Researcher: The target is a phosphoesterase from Thermoprotei, and its site mixes exposed hydrophobic side chains with charged groups and polar loops. A binder has to cover the former while giving the latter either partners or access to water.

The target sequence is: MARVAVVSDSHDSLEAIRLFVNSLKNENVEAVIHAGDIISPFALRMFSGYRLYAVFGNNDGEKLLLKKTADEIGAVLSEQPMLVRVGSFDIAVLHGVDGLDVSRRLARALAKSGEFRLVVYGHTHRVDVERIGDALVVNPGTLSGYLAEKRTFAIVDLEKLEAEIVEL

The starting design, an 80-residue minibinder, is: QREIENVEVLEYAFDEKYNEGMLTVKLPDGIIAYVYYTDDDGSDYYYYYYNDNNDRVYVEKDGDELYVYLPDGRYIRVRV

Modelled complex:
């Protein structure tokens, strides 16, 4: 069984991150995928109990400091796009870019390529789950919730190609 | 030097292990500002971030208050 948690745009919302980490104790996930906008080393360290794969988002301004922190906790952090292998499945991870619907269009293009089982993106703060052939496109929404948004993340079953959006 | 008033503190935390702090506030115009600072070696060397703007700022701690000085000459003052 290959299950991953997908989270994005946590924005130094430490309470939301704490709730997320606690909720994963009831999930059997092999990895956590973070689509960017983590913001501070303080927030990044809260993911230390999991195998974390993360890309930088547009609000991740202190990249060297975040990279140092990622190294200290054994996380993989880099510029988008990131390619991740979980079990036998390839995953593409984006944060996204500015522009009307551009981030979603890029994610869908990658899914249409046939190269990936899962394509993750963030940035838009909007939940999106779409199956394209044998691939799934997932935007988990935003974990932060500061702008009267729902606090969400996703659990993805890579074998069944199913995603569950979880509200905190 | 001009204070931004009616700032709502959403979160504050300080990690003694790393001598680092974070402050998240909601500004009166609805913008969420994220502040990360270190308190190493007596240096006032701090960082400030908000949606789509990653400015470096100065954070000054005075007792239980933090002063966050923005590049445009305004500042935030909060009790932590």
């Amino acid at each position: 069984m290959a299950r991953v948690a997908v989270v994005s745009d946590s924005h130094d919302s430490l309470e939301a991150i704490r709730l997320f980490v606690n909720s994963l104790k009831n999930e059997n996930v092999e990895a956590v995928i973070h689509a960017g906008d983590i913001i501070s080393p303080f927030a990044l360290r809260m993911f230390s109990g999991y195998r974390l794969y993360a890309v930088f988002g547009n609000n991740d301004g202190e990249k060297l400091l975040l990279k140092k922190t990622a190294d200290e906790i054994g996380a993989v952090l880099s510029e988008q796009p990131m390619l991740v292998r979980v079990g036998s499945f390839d995953i593409a991870v984006l944060h996204g870019v500015d522009g009307l619907d551009v981030s979603r269009r890029l994610a869908r293009a990658l899914a249409k390529s046939g190269e990936f089982r899962l394509v993750v993106y963030g940035h838009t703060h909007r939940v999106d789950v779409e199956r394209i052939g044998d691939a799934l496109v997932v935007n988990p929404g935003t974990l932060s919730g500061y702008l009267a948004e729902k606090r969400t993340f996703a659990i993805v079953d890579l074998e069944k190609l199913e995603a569950e959006i979880v509200e905190l | 030097q001009r204070e931004i008033e009616n700032v709502e503190v959403l979160e504050y935390a300080f990690d003694e292990k790393y001598n680092e702090g974070m402050l998240t506030v909601k500004l009166p115009d609805g913008i969420i500002a994220y502040v990360y600072y270190t308190d190493d070696d007596g240096s006032d060397y701090y960082y400030y971030y908000y949606n789509d703007n990653n400015d470096r700022v100065y954070v000054e701690k005075d007792g239980d208050e933090l002063y966050v000085y923005l590049p445009d000459g305004r500042y935030i003052r909060v009790r932590v």

How do they meet?

Modeller: Every structure and outcome here is a computed prediction about the interface, not a measurement. The binder presents the face of a β-sheet. Its Met22 lies against target Asp12, Leu14 and Phe42, its Tyr34 hydrogen-bonds to target His11, and its Tyr36 covers target Ser40 and Pro41. Binder Leu10, Thr24 and Ile32 gather around target Tyr146, and binder Glu20 forms a salt bridge with target Arg45.

Researcher: Is the E20M/Y36R/N51Q variant predicted to weaken or strengthen the association?

Modeller: It is predicted to weaken it greatly, so the starting design remains the running best. Methionine cannot replace binder Glu20's salt bridge to target Arg45, and arginine puts a charge where Tyr36 covered target Ser40 and Pro41. Binder Asn51 only grazed target Asn59. Either of the first two replacements could be costly, but the variant has no reliable placement from which to read new contacts.

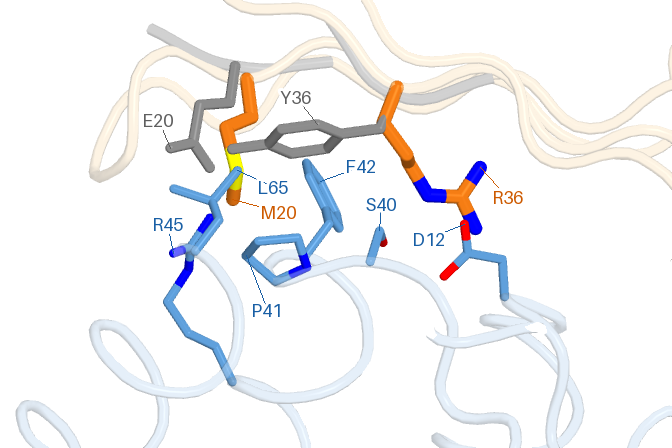
Y36R and E20M are laid onto the earlier pose, with old side chains gray, new ones orange, and target residues including Pro41 and Arg45 blue. These views use one predicted model apiece and draw its polar contacts as dashes; the text follows the consensus of the predictions, so the two can differ.

Researcher: Characterise the predicted effect of Y18G/Y47W/R56D on binding.

Modeller: Neutral: modelled binding is about the same, and the variant is not kept. Binder Tyr18 rested on target Arg45 and Tyr47 on target Glu62, whereas none of the new residues makes a lasting contact. Elsewhere, binder Tyr36 gains target Phe42 while Asp15 loses it. Neither replaced tyrosine seems essential here.

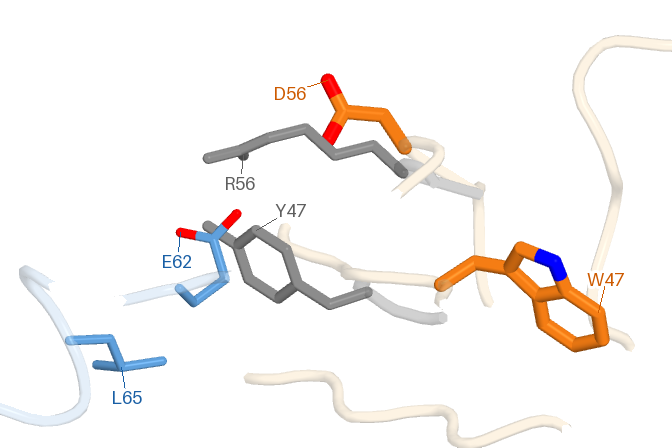
Y47W and R56D are shown with target Glu62 and Leu65.

Researcher: True or false: E20D makes for a weaker predicted binder.

Modeller: False, it is predicted to become stronger, and this is the new running best. Binder Asp20 keeps the salt bridge to target Arg45 with a side chain one methylene shorter. The pose shifts, so that binder Asp15 also pairs with that arginine and Glu11 pairs with target Arg18, though Glu11's hydrogen bonds to the target backbone and Leu10's contact with target Tyr146 go. The shorter acid plausibly lets both carboxylates share target Arg45.

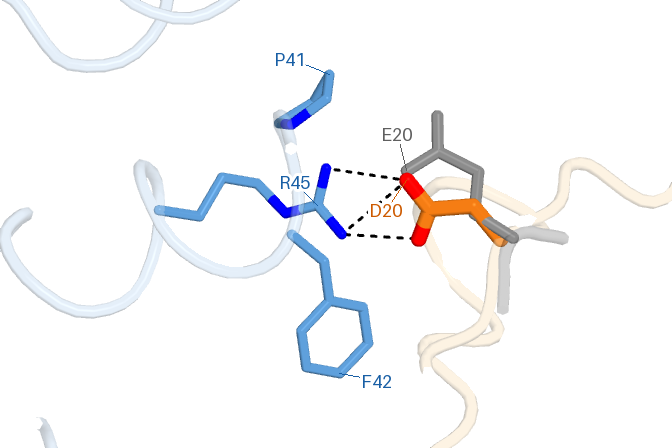
E20D is shown with target Pro41, Phe42 and Arg45.

Researcher: Describe how E11A/F14I is expected to bind compared with the running best.

Modeller: It is expected to bind far more weakly, and is dropped. Binder Ala11 loses the glutamate's packing against target Leu14 and its salt bridge to target Arg18. Binder position 14 only brushes target Phe42 with either side chain, and binder Tyr50 leaves target Tyr146. The loss cannot be assigned to either replacement alone.

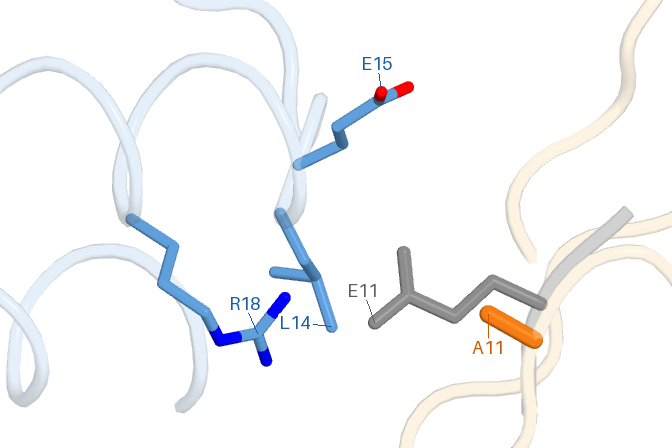
E11A is shown with target Leu14, Glu15 and Arg18.

Researcher: Does D52Y leave the predicted affinity intact?

Modeller: Yes, predicted affinity is essentially intact, and the running best stays. Binder Asp52, in a loop, skimmed target Tyr146 and Leu147, while the tyrosine finds no stable partner. The pose shifts, bringing binder Leu10 and Thr24 onto target Tyr146 but separating Glu11 from target Arg18, so gains and losses may cancel.

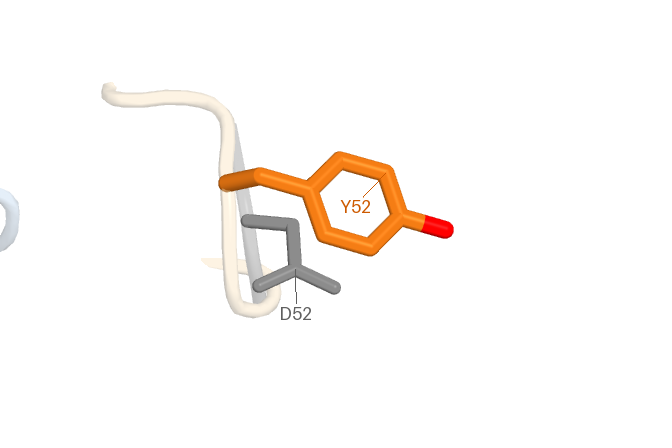
D52Y is shown with the old binder laid onto the new pose and no target residue near enough to draw.

Researcher: Is A13G/V35I expected to bind the target worse?

Modeller: No, better in the prediction, and both replacements are carried forward. Binder Ala13 sat against target Phe42, whereas glycine only lightly meets it and target Leu14. Binder position 35 has no steady contact before or after. In the shifted pose, binder Leu10 and Thr24 reach target Tyr146, and Glu11 trades target Arg18 for a hydrogen bond to the backbone of target Leu14. Removing a methyl may let the sheet settle differently, but D52Y made similar contacts without a gain, so these do not fully explain it.

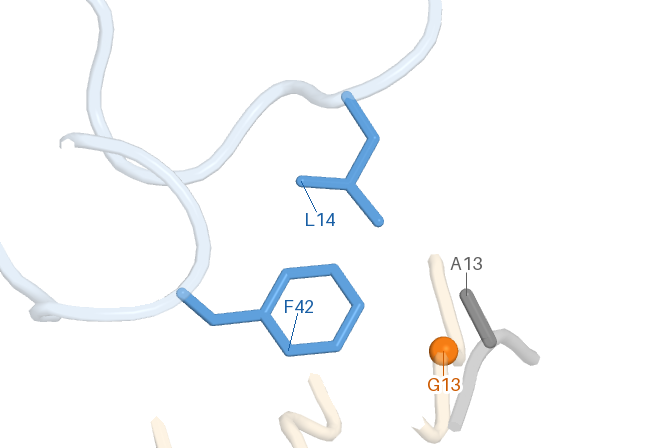
A13G is shown with target Leu14 and Phe42.

Researcher: Does E11T/D20Y weaken or strengthen the modelled association?

Modeller: It weakens the modelled association severely and is set aside. No dependable pose emerges. Binder Glu11 had engaged target Leu14, and Asp20 had paired with target Arg45. A bulky, neutral tyrosine cannot supply that salt bridge, which is a likely cause, although the threonine may contribute.

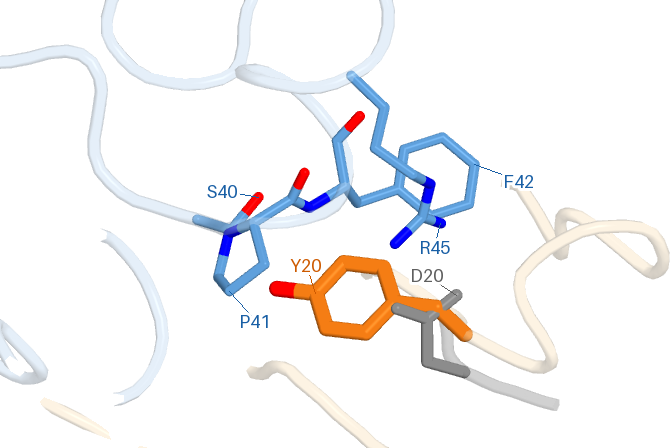
D20Y is laid onto the earlier pose beside target Pro41, Phe42 and Arg45.

Researcher: What is the computed effect of Y36S/Y49K on binding?

Modeller: Unfavourable: computed binding suffers, so neither replacement stays. Binder Tyr36 spanned target Ser40, Pro41 and Phe42, and serine scarcely reaches the first two. Binder Tyr49 had no persistent contact in the running best, and lysine merely grazes target Asn59. Aromatic rings pack well against proline, so losing the ring at binder position 36 is the likelier explanation.

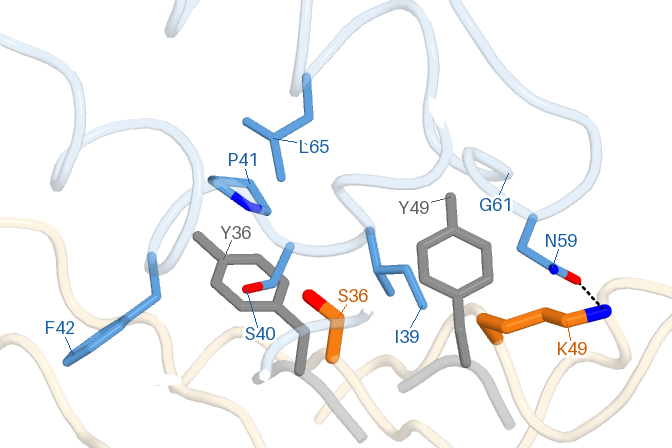
Y36S and Y49K are shown with target Ser40, Pro41, Phe42 and Asn59.

Researcher: True or false: D20S/R56V weakens predicted binding.

Modeller: True, predicted binding becomes much weaker, and the running best is unchanged. Binder Asp20 paired with target Arg45, and in the running best Arg56 pairs with target Glu62. Neutral serine and valine can form neither salt bridge, and the variant cannot be placed with confidence. Both lost charges may matter.

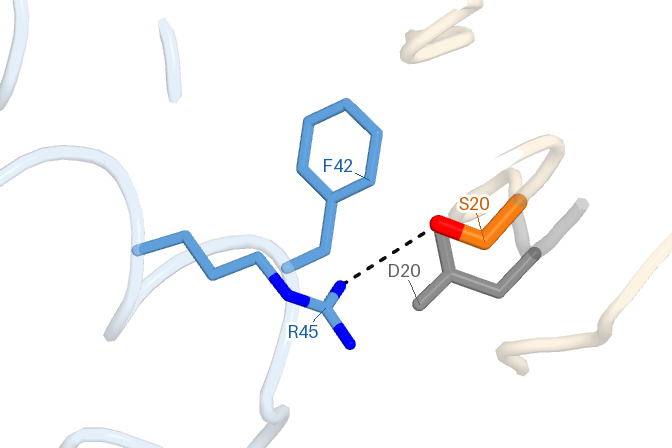
D20S is shown with target Phe42 and Arg45.

Researcher: How is Y34A/Y49R/N54A modelled to bind compared with the running best?

Modeller: It is modelled to bind far more weakly, and is not kept. Binder Tyr34 hydrogen-bonded to target His11 and packed against it, Ile39 and Tyr146, while alanine only brushes target Asp12. Binder Ala54 loses the asparagine's contact with target Gly61, and position 49 remains unengaged. Binder Leu10 and Thr24 also leave target Tyr146, suggesting that the Tyr34 ring helps organise that cluster.

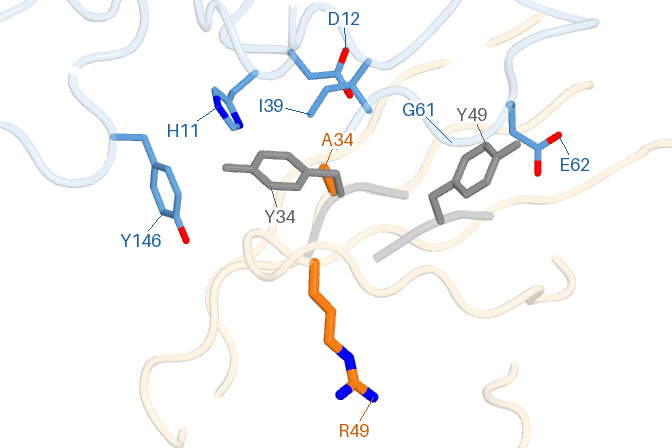
Y34A and Y49R are shown with target His11, Ile39, Glu62 and Tyr146.

Researcher: Is computed affinity preserved with V80I?

Modeller: Yes, computed affinity hardly moves, and valine stays. The binder's last residue makes no regular contact with the target in either form, which fits an extra carbon mattering little. Binder Asn54 loses its contact with target Gly61 at no evident cost.

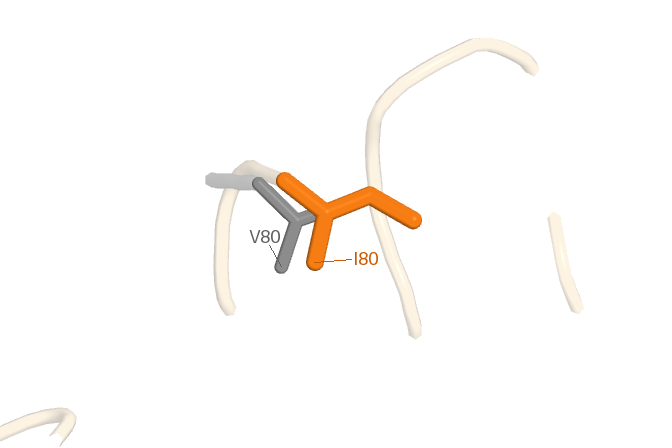
V80I is shown with no target residue near enough to draw.

Researcher: Is D20S/M22D predicted to bind worse?

Modeller: Yes, it is predicted to bind far worse, and is discarded. Serine removes the binder's charge at position 20, opposite target Arg45. Binder Met22 lay across target Asp12, Leu14 and Phe42, so aspartate would put a carboxylate beside another acid and hydrophobic side chains. That mismatch is an inference, since the variant has no trustworthy pose.

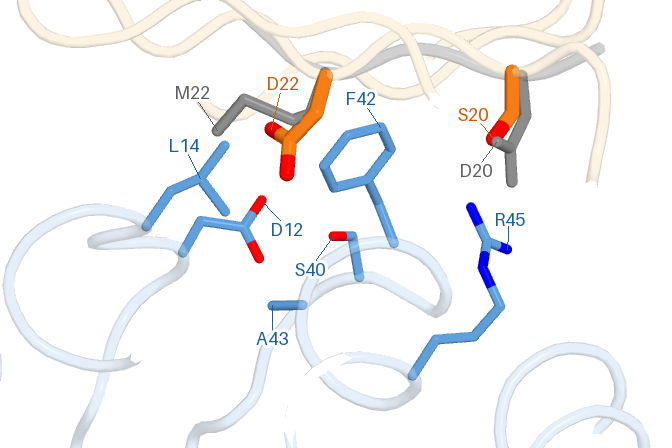
M22D and D20S are laid onto the earlier pose beside target Asp12, Leu14, Phe42 and Arg45.

Researcher: Does Y12F/Y34I/Y36L weaken or strengthen the predicted association?

Modeller: It weakens it in the prediction, so the tyrosines stay. Binder position 12 skims target Leu14 either way. Binder Ile34 and Leu36 hold none of the tyrosines' contacts, including the hydrogen bond to target His11. The binder shifts, bringing its Ala33 and Ile35 against target Ile39 and taking Leu10 and Thr24 off target Tyr146. Hydrophobicity alone apparently does not substitute for tyrosine's reach, flat ring and hydroxyl.

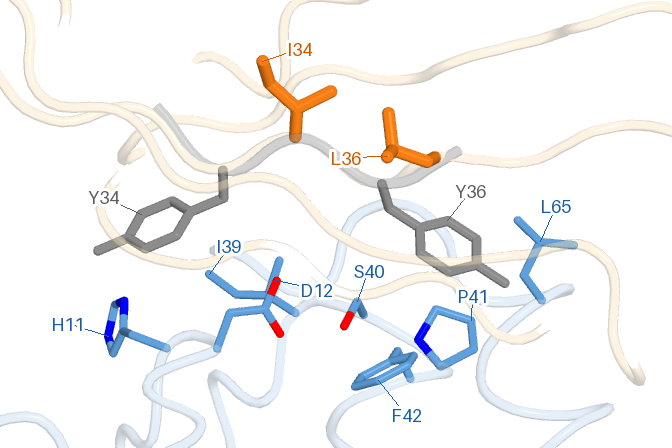
Y34I and Y36L are shown with target His11, Ile39, Pro41 and Phe42.

Researcher: Characterise the expected effect of E11A/Y50S/Y58R on binding.

Modeller: Favourable: binding is expected to improve, and this becomes the running best. Binder Ala11 gives up the glutamate's packing and hydrogen bond with target Leu14, making only glancing contact with target Asp12, Leu14 and Tyr146. Neither replaced tyrosine had a steady contact; binder Ser50 now grazes target Asn59, and Arg58 has no lasting partner. These contacts do not explain the gain. E11A also appeared in the much poorer E11A/F14I, so that loss may reflect F14I or the earlier pose, where binder Glu11 paired with target Arg18.

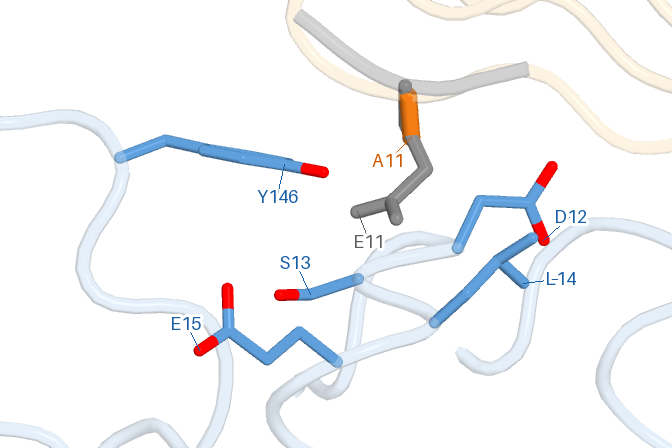
E11A is shown with target Asp12, Leu14 and Tyr146.

Researcher: True or false: L10N/D20E/Y34A gives a weaker modelled binder.

Modeller: True, it is modelled as far weaker, and is not adopted. No convincing pose is found. Binder Leu10 and Tyr34 both lay against target Tyr146, and alanine cannot hydrogen-bond to target His11 as the tyrosine did. Binder Glu20 retains the charge suited to target Arg45 but restores the less favoured length. All three replacements could contribute.

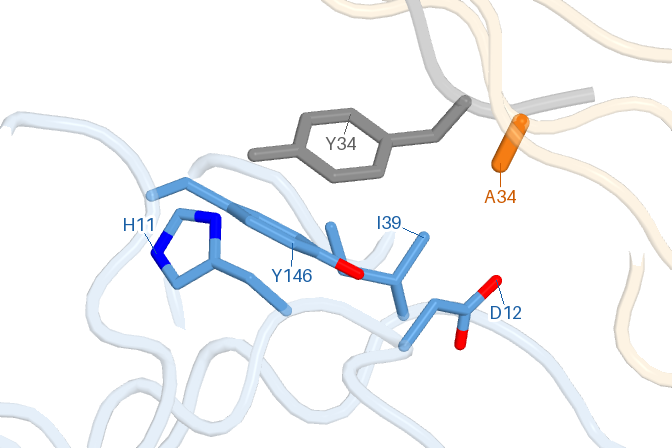
Y34A is laid onto the earlier pose beside target His11, Ile39 and Tyr146.

Researcher: Does A11E/D20E/D52Y leave the predicted affinity intact?

Modeller: No, predicted affinity drops sharply, and the running best stands. Binder Glu11 regains target Leu14 and hydrogen-bonds to target Tyr146, while Tyr52 loses the backbone hydrogen bond that Asp52 made to target Asn59. Binder Glu20 still pairs with target Arg45 and also meets target Phe42, but Asp15 loses its salt bridge to the arginine. This mirrors E20D and supports the idea that the acid's length matters, though the other replacements may share the blame.

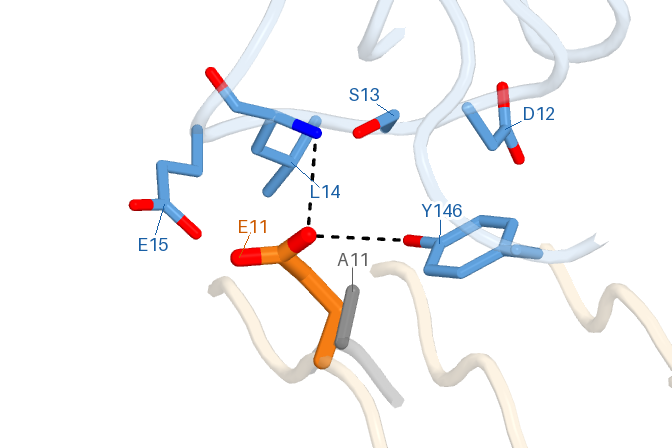
A11E is shown with target Asp12, Leu14, Glu15 and Tyr146.

Researcher: Which design is best overall?

Modeller: The one carrying E11A/A13G/E20D/V35I/Y50S/Y58R. It is predicted to bind far better than the start, with a confidently modelled interface.

Its sequence is: QREIENVEVLAYGFDEKYNDGMLTVKLPDGIIAYIYYTDDDGSDYYYYYSNDNNDRVRVEKDGDELYVYLPDGRYIRVRV

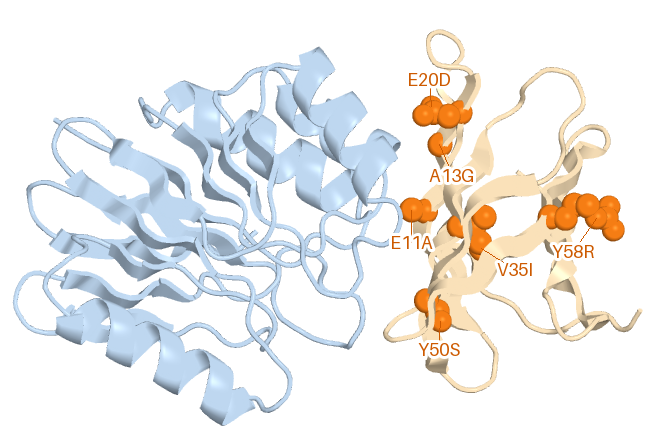
The final complex has the target in pale blue and the binder in pale orange, with side chains that differ from the start as orange spheres.

Researcher: What does this target want from a binder?

Modeller: The predictions favour acids at binder positions 15 and 20 around target Arg45. Aspartate is preferred to glutamate at 20, the only improvement traced to a single replacement. They also favour a flexible, nonpolar Met22 over target Leu14 and Phe42, Tyr34 reaching target His11, Ile39 and Tyr146, and Tyr36 covering target Ser40, Pro41 and Phe42, although this evidence comes from combined replacements. Binder Leu10, Thr24 and Ile32 complete the packing around target Tyr146. Small residues at binder positions 11 and 13 fit the best design, without proof that they cause its gains.

The predictions disfavour variants that remove the charge at binder position 20, put an acid at 22, or swap the rings at 34 and 36 for small or aliphatic side chains. Binder positions 18, 47 and 80 appear more forgiving.